The target is a bacterial DUF5615 domain-containing protein.

Target sequence: MKIVIDESVSYGLAEILRKAGYVVISIADTSSAGKHDEEIFQTVTENNAILITRDYHFTNPLRFPPDKTGGIIYIRHGNLTSAEEIDLVQKFLSLHSYSGFSRRLVTLYKGRVKIR

Starting antibody Fv, numbered sequentially along each chain: VH: QVQLVESGGGVVRPGRSLRLSCAASGFTFSKPAMNWVRQAPGKGLEWVAYINKDGDEKYYRDSVKGRFTISRDDSKNTLYLQMNSLRTEDTAVYYCAKGLGIRGYGDYTHYALDVWGLGTTVTVSS VL: DIVMTQSPLSLSVTPGEPASISCRSSQSLEVTPGIAAIDWYLQKPGHSPQLLIYLAQWRASGVPDRFSGSGSGTEYTLKISRVEAEDVGVYYCMQLYEFPYTFGQGTKLEIK

Co-folded model of the target and the binder:
């Protein structure tokens, strides 16, 4: 299962997800001027990957339709520590099947999950 | 539109010099690492040189070390290859290529060559 | 230097049939599990090379999903599930694990 994480997400999450058997990358600053989010999204759609992000921009379904992806996991809570962020994502993935969130927008809050 | 356009190729005799230029547009030139790759007539691709985004790390294939210098001028969005003491075996089409940076594990960053120029031809003959 | 050995060097394929191109490296290209520093490029006749696959298995922007990459350690494969006429050209693997970067010899794909 392929995962793209963006720059907003804790570096340590990638290590943990790789140990769990996911193929994880992060796109660095090599994109066309002013199109970084679109380039990330293109990588996600081309590879049917899961996107994990703290960037609210990816929750806009007109710009970033979730049904073209393996799922968009949006982490809502700017004050999470790296450990809390990792725990939140690990817990979500342990409790939810891929078929339950693929092609959808997942919003993770401390103690809450919304799938739409 | 991301675009790379090489220039400065030509026909020269062995021992002479050429300076290749690669004009970049459609992206922030100061962000990616850049490469030169060449292809001799009827042959495969051969990596020539690399320069990082800051311009302070440069690497060359052994056959061109000491003769070629890669450089970049971020104020002009231009990559250069200074080629001195040219030899007949340097005859090739020269491409500049832009790195797509993907963060790997630890401090490893992978720079896939996601955009290539059209190439400029260098012919070294007596 | 890391030597990249492609096989076959030439491949003739009936349209609609699968194709498979192998690349063997003289040492492991794995930076970490799941991350291998190998790319695949296509050079169509008369054109500059174009990136197809990076990090062994990730499709570049605009590359059709009939192209896929796999492999680990020293053995890597590019697959085309159904070859089309536009797939004609020379395919190169390239290691970016360490300098100097090196290409395989190329695999020429032809229709028929």
């Amino acid at each position: 299962m392929k995962i793209v994480i963006d720059e907003s997400v804790s570096y340590g999450l990638a290590e943990i997800l790789r140990k769990a058997g996911y193929v994880v990358i992060s796109i660095a600053d090599t994109s066309s001027a002013g199109k970084h989010d679109e380039e990330i999204f293109q990588t996600v759609t081309e590879n049917n990957a899961i996107l994990i992000t703290r960037d609210y921009h990816f929750t806009n379904p007109l710009r970033f339709p979730p049904d073209k992806t393996g799922g968009i996991i949006y982490i809502r809570h700017g004050n999470l520590t790296s450990a809390e962020e990792i725990d939140l994502v690990q817990k979500f993935l342990s409790l939810h099947s891929y078929s339950g969130f693929s092609r959808r927008l997942v919003t993770l809050y401390k103690g809450r999950v919304k799938i739409r | 539109q991301v675009q790379l356009v090489e220039s400065g190729g030509g026909v020269v005799r062995p021992g002479r010099s050429l300076r290749l230029s690669c004009a970049a547009s459609g992206f922030t030139f100061s962000k990616p690492a850049m490469n030169w790759v060449r292809q001799a007539p009827g042959k495969g691709l051969e990596w020539v040189a690399y320069i990082n985004k800051d311009g302070d790390e440069k690497y060359y294939r052994d056959s061109v070390k000491g003769r070629f210098t890669i450089s970049r001028d971020d104020s002009k969005n231009t990559l250069y290859l200074q080629m001195n003491s040219l030899r007949t075996e340097d005859t090739a089409v020269y491409y500049c290529a832009k790195g797509l940076g993907i963060r790997g594990y630890g401090d490893y960053t992978h720079y896939a060559l996601d955009v290539w120029g059209l190439g400029t031809t260098v012919t070294v003959s007596s | 230097d890391i030597v990249m050995t492609q096989s076959p060097l030439s491949l003739s394929v009936t349209p609609g049939e699968p194709a498979s191109i192998s690349c063997r490296s003289s040492q492991s290209l794995e930076v970490t599990p799941g991350i291998a520093a190998i790319d695949w490029y296509l050079q169509k006749p008369g054109h500059s090379p174009q990136l197809l696959i990076y990090l062994a298995q990730w499709r570049a922007s605009g590359v059709p999903d009939r192209f896929s990459g796999s492999g680990s350690g020293t053995e890597y494969t590019l697959k085309i599930s159904r070859v089309e006429a536009e797939d004609v050209g020379v395919y190169y693997c390239m290691q970016l694990y360490e300098f100097p970067y090196t290409f395989g010899q190329g695999t020429k794909l032809e229709i028929k």

The structures and binding effects described here, however plausible, are computed predictions rather than measurements.

In the first step, our model estimates that changing heavy leucine 100 to tyrosine, in CDR-H3, boosts binding. The leucine only grazes target Thr30, whereas the tyrosine lies against Ile27, Asp29 and Glu39, probably because its ring spans more surface. Heavy Thr28 and Lys31 also settle against target Ser31. This variant becomes the parent sequence.

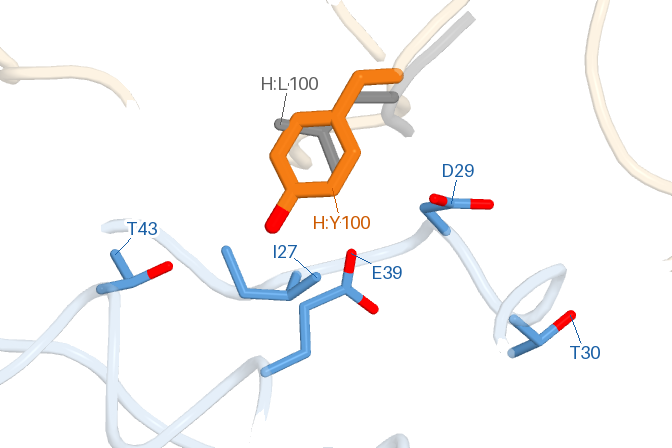
Heavy leucine 100 to tyrosine, with the old side chain gray, the new one orange, and target residues including Ile27, Asp29 and Glu39 blue. Dashes in these pictures mark polar contacts in a single prediction; only those that persist from model to model count as bonds in the text.

The variant combining heavy phenylalanine 27 to asparagine, tyrosine 100 to arginine and arginine 103 to tyrosine shows sharply reduced predicted binding. In CDR-H1, Asn27 loses the phenylalanine's contact with target Ser31. In CDR-H3, Arg100 trades the ring's packing for a hydrogen bond to target Thr43, while Tyr103 keeps the backbone bond to target Ser26. Lost aromatic packing is a plausible cause, though no edit can be singled out.

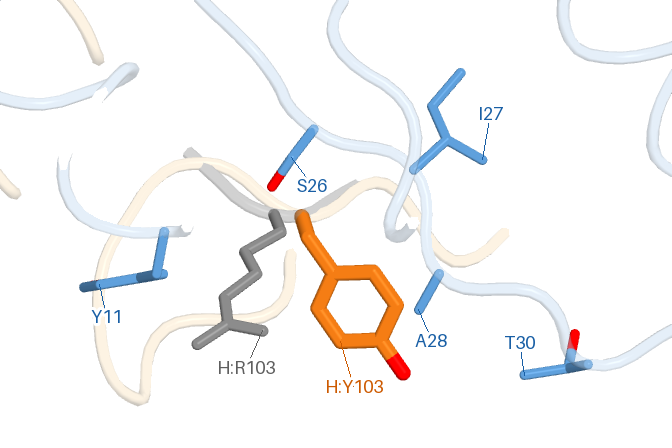
Heavy arginine 103 to tyrosine, near target Tyr11, Ser26 and Ala28.

With heavy threonine 28 to glutamate, heavy tyrosine 105 to phenylalanine and light arginine 59 to tyrosine, the binder is expected to hold the target about as firmly. Heavy Glu28 and light Tyr59 keep backbone hydrogen bonds to target Ser31 and Asn47 respectively, and heavy Phe105 still meets target Arg18. New packing on target Ala33 and Ile25 may offset losses that include heavy Lys98's salt bridge to target Asp29. The parent sequence stands.

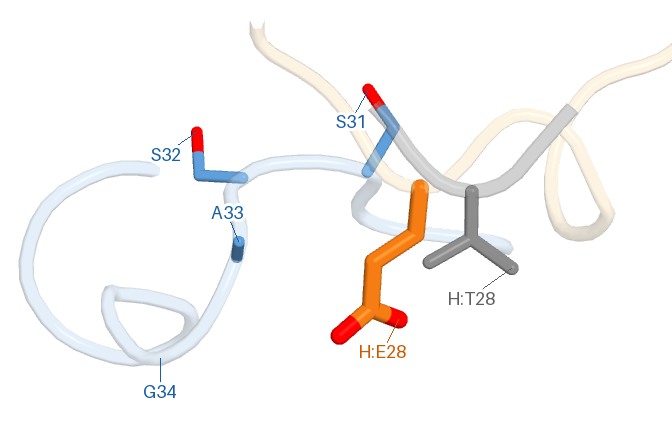
Heavy threonine 28 to glutamate, beside target Ser31 and Ala33.

Our model estimates that heavy threonine 28 to histidine leaves binding essentially unchanged. This CDR-H1 position gives up a side-chain hydrogen bond and adds contact with target Ala33. Its backbone bond to target Ser31 persists, which may explain the tolerance.

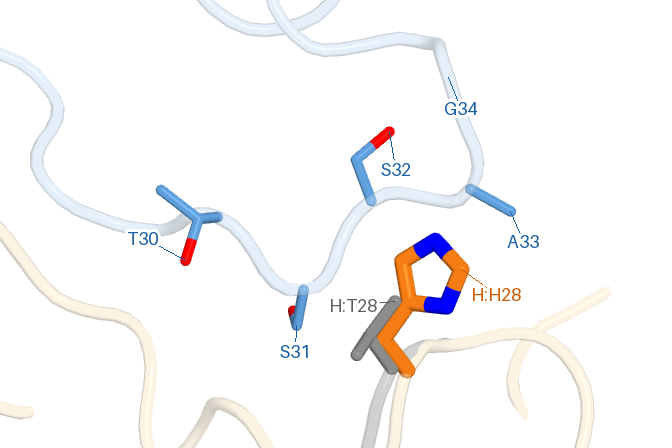
Heavy threonine 28 to histidine, along the target stretch from Thr30 to Gly34.

The variant carrying heavy tyrosine 105 to glutamate, light glutamine 57 to tyrosine and light tryptophan 58 to phenylalanine shows much weaker computed binding. Heavy Glu105 replaces a ring resting on target Arg18 with a negative charge near target Glu15. In CDR-L2, Tyr57 shifts its packing from target Lys2 to Val23, and the smaller Phe58 no longer reaches target Val4 or Thr43. Repulsion and lost packing could both contribute.

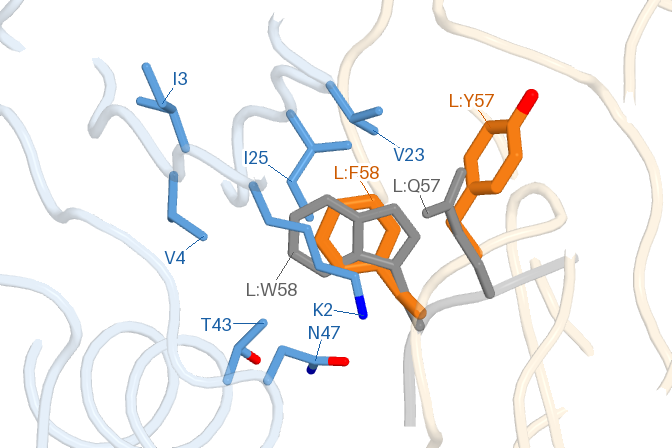
Light tryptophan 58 to phenylalanine and glutamine 57 to tyrosine, with target Lys2, Val4, Val23 and Ile25.

With heavy glycine 106 to valine, the modelled binder holds the target about as firmly as the parent sequence, which is retained. This CDR-H3 residue exchanges a backbone hydrogen bond to target Tyr11 for packing against it, apparently an even trade.

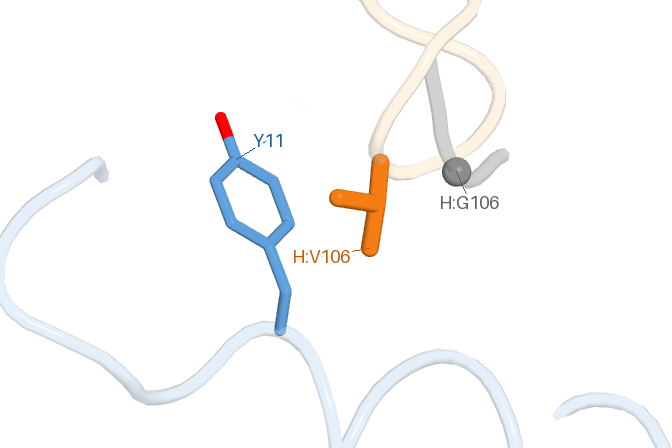
Heavy glycine 106 to valine, next to target Tyr11.

Our model estimates that light tyrosine 54 to leucine, a framework edit, diminishes binding. The tyrosine only brushes target Ile25, Ile27 and Thr43, but leucine makes no lasting contact, and heavy Lys98 loses its salt bridge. The ring may help position CDR-H3.

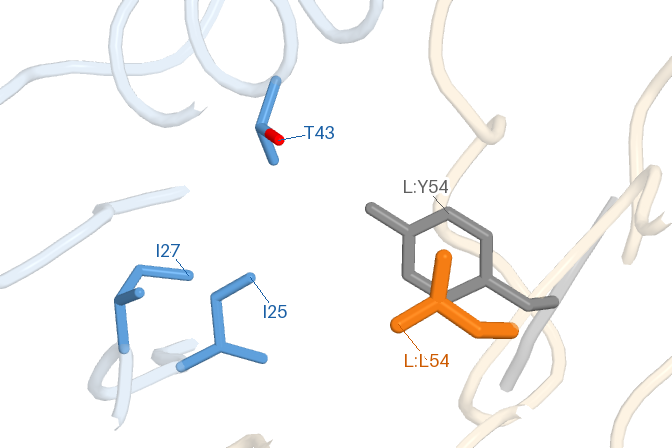
Light tyrosine 54 to leucine, facing target Ile25, Ile27 and Thr43.

The light arginine 59 to lysine variant shows essentially unchanged predicted binding. This conservative CDR-L2 swap preserves the positive charge and the hydrogen bonds to target Glu46 and Asn47, and it is not carried forward.

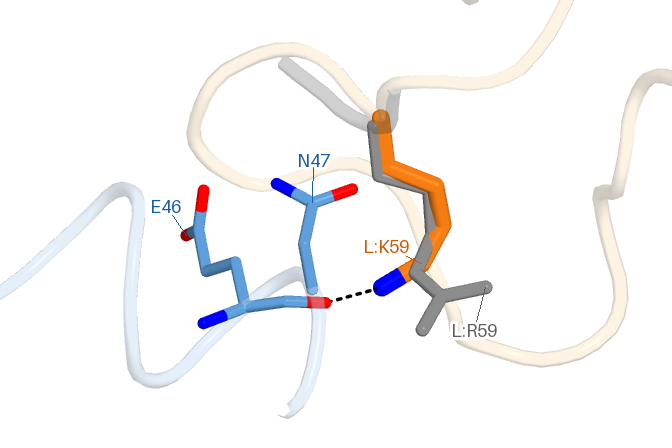
Light arginine 59 to lysine, beside target Glu46 and Asn47.

With heavy phenylalanine 27 to leucine, heavy threonine 109 to proline and light glycine 34 to alanine, the binder is predicted to hold the target less firmly. Heavy Leu27 scarcely reaches target Ser31, and heavy Thr28 loses its backbone bond there. Pro109 in CDR-H3 gives up a faint contact with target Ala28, while Ala34 in CDR-L1 stays peripheral. A disturbed CDR-H1 may be responsible, but the edits are not separated.

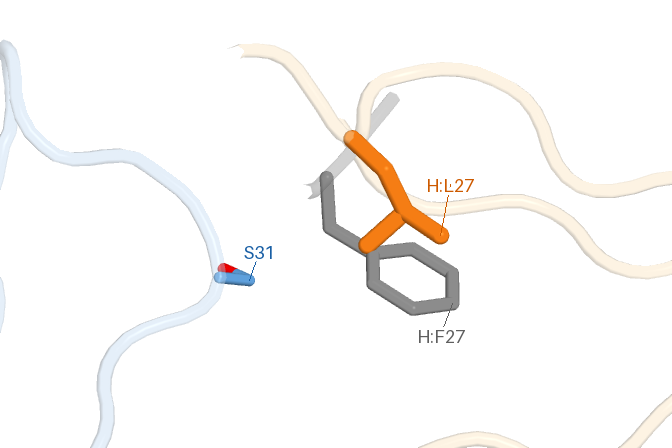
Heavy phenylalanine 27 to leucine, near target Ser31.

Our model estimates that heavy tyrosine 100 to isoleucine weakens binding. Isoleucine merely skims target Asp29 and Glu39, and the CDR-H1 contacts that arrived with tyrosine disappear. Like leucine, it seems too short to cover this surface.

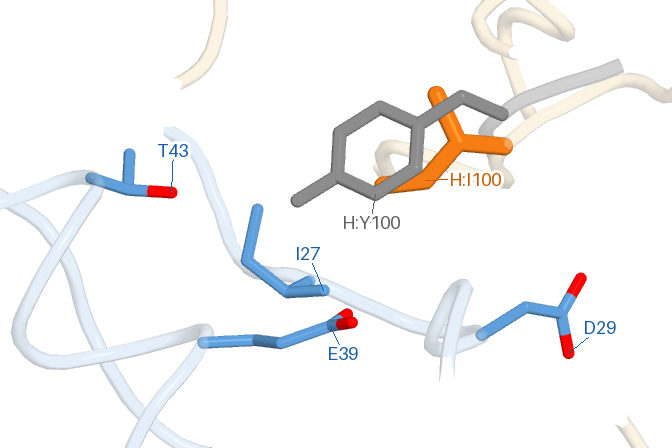
Heavy tyrosine 100 to isoleucine, with target Ile27, Asp29 and Glu39.

The heavy tyrosine 100 to aspartate variant shows reduced computed binding. Aspartate hydrogen-bonds to target Ser31 but sits near the likewise negative Glu39. Heavy Gly101 also loses its backbone bonds to target Ala28 and Asp29, suggesting that a short, acidic side chain unsettles the loop.

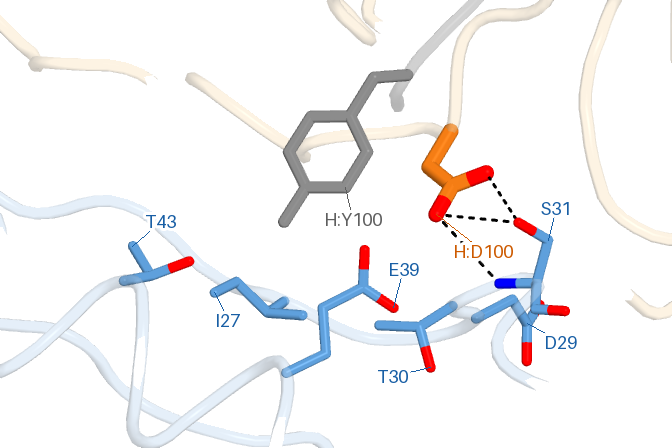
Heavy tyrosine 100 to aspartate, with target Asp29, Ser31 and Glu39.

With light tyrosine 54 to arginine, the binder is expected to hold the target far less firmly. The complex cannot be modelled reliably, so contacts offer no explanation. A charge may simply be unwelcome where the ring bordered target Ile25 and Ile27.

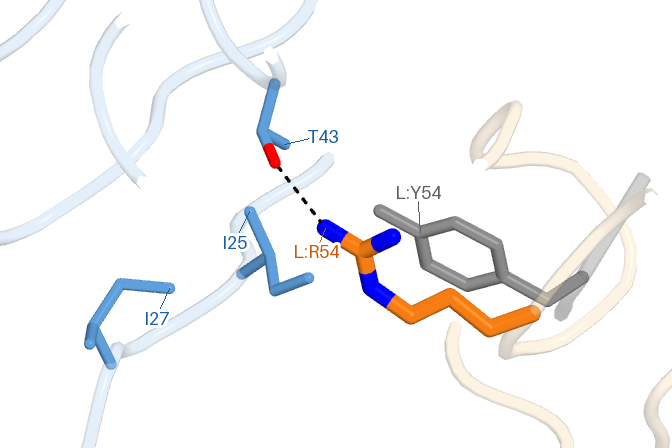
Light tyrosine 54 to arginine, with target Ile25, Ile27 and Thr43.

Our model estimates that heavy arginine 103 to asparagine, light glycine 34 to methionine and light tryptophan 58 to leucine together greatly diminish binding. No trustworthy binding orientation emerges. Losing the tryptophan's broad coverage of target Val4, Val23 and Ile25 is a reasonable suspect, though the CDR-H3 and CDR-L1 edits may matter too.

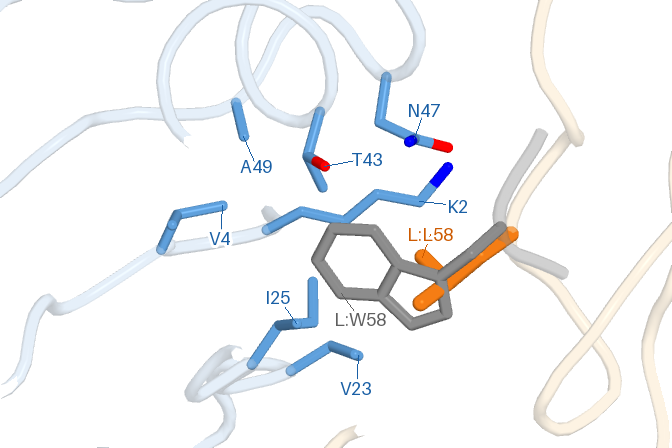
Light tryptophan 58 to leucine, among target Lys2, Val4, Val23, Ile25 and Asn47.

The heavy proline 32 to alanine variant shows improved predicted binding and becomes the parent sequence. Alanine actually touches target Ser31 less than proline does, and light Gln57 gains contact with target Val23, so the local contacts do not explain the gain. Removing proline's backbone constraint may let CDR-H1 sit more comfortably.

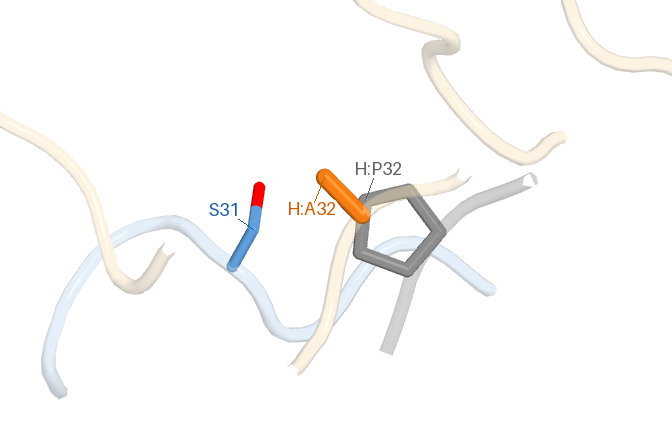
Heavy proline 32 to alanine, beside target Ser31.

With light glutamine 57 to aspartate, the modelled binder holds the target about as firmly. The aspartate keeps the backbone bond to target Lys2 and adds a salt bridge to it, but gives up packing against target Val23. These effects may cancel, and the parent sequence stands.

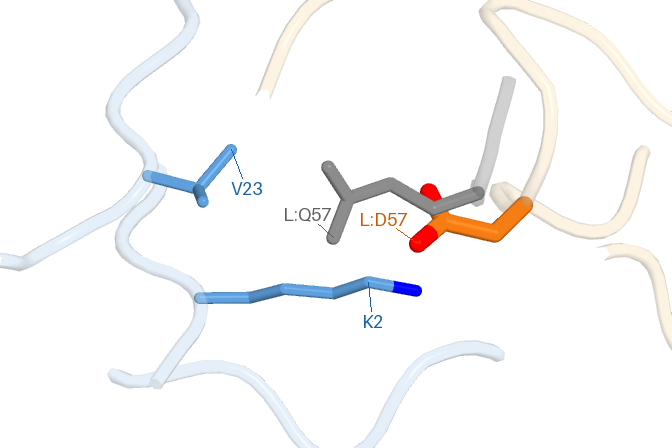
Light glutamine 57 to aspartate, near target Lys2 and Val23.

Our model estimates that heavy glycine 104 to valine, light isoleucine 35 to alanine and light glutamine 57 to aspartate together boost binding, and all are kept. Val104 in CDR-H3 loses the glycine's backbone bond to target Arg18 and, like Ala35 in CDR-L1, makes only glancing contact. Heavy Tyr105, however, leaves target Glu15 to nestle against Ile5 and Ala14 and pair its backbone with Val24. Light Asp57 again bridges to target Lys2, but it was neutral alone, so the gain probably needs one or both of the other edits, perhaps through reseating heavy Tyr105.

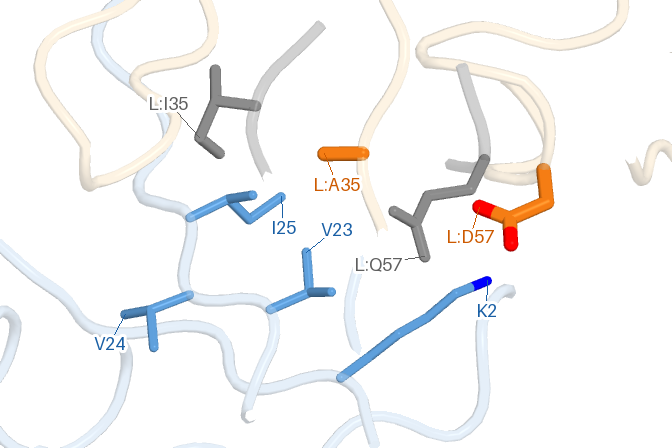
Light glutamine 57 to aspartate and isoleucine 35 to alanine, with target Lys2, Val23, Val24 and Ile25.

That step gives the best design of the series, predicted to bind far better than the start. It carries heavy Ala32, Tyr100 and Val104 with light Ala35 and Asp57.

Its sequence is: VH: QVQLVESGGGVVRPGRSLRLSCAASGFTFSKAAMNWVRQAPGKGLEWVAYINKDGDEKYYRDSVKGRFTISRDDSKNTLYLQMNSLRTEDTAVYYCAKGYGIRVYGDYTHYALDVWGLGTTVTVSS VL: DIVMTQSPLSLSVTPGEPASISCRSSQSLEVTPGAAAIDWYLQKPGHSPQLLIYLADWRASGVPDRFSGSGSGTEYTLKISRVEAEDVGVYYCMQLYEFPYTFGQGTKLEIK

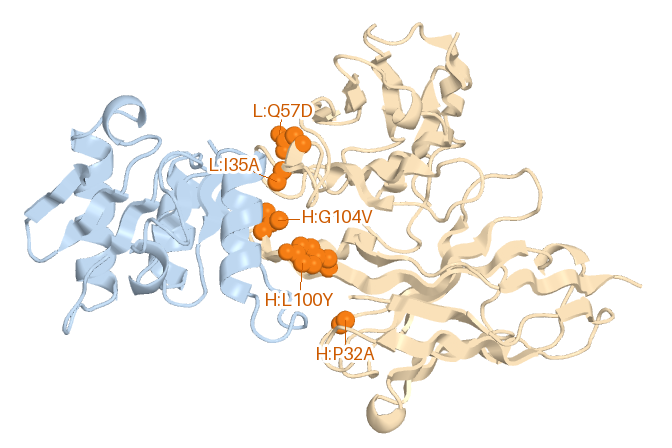
The whole final complex, with the target pale blue, the binder pale orange and side chains that differ from the start as orange spheres.

Against this target, the predictions favor a CDR-H3 whose backbone, at heavy Gly101, Arg103 and Tyr105, pairs with the target stretch from Val24 to Asp29, supported by large aromatic side chains. Heavy Tyr100 covers target Ile27 and Asp29, heavy Tyr105 sits against target Ile5, Tyr11 and Ala14, and light Trp58 lies across target Val4 and Ile25, although the last two were varied only alongside other edits. Light position 54 also prefers tyrosine despite its slight contact.

Around this core, the favored design has alanine rather than proline at heavy 32 and matches charges, heavy Lys98 with target Asp29 and light Asp57 with target Lys2. Heavy 28 and light 59, which bond through their backbones, appear tolerant of different side chains. The predictions argue against replacing the key rings with smaller or charged residues, placing acids near target Glu15 or Glu39, and pulling CDR-H1 off target Ser31.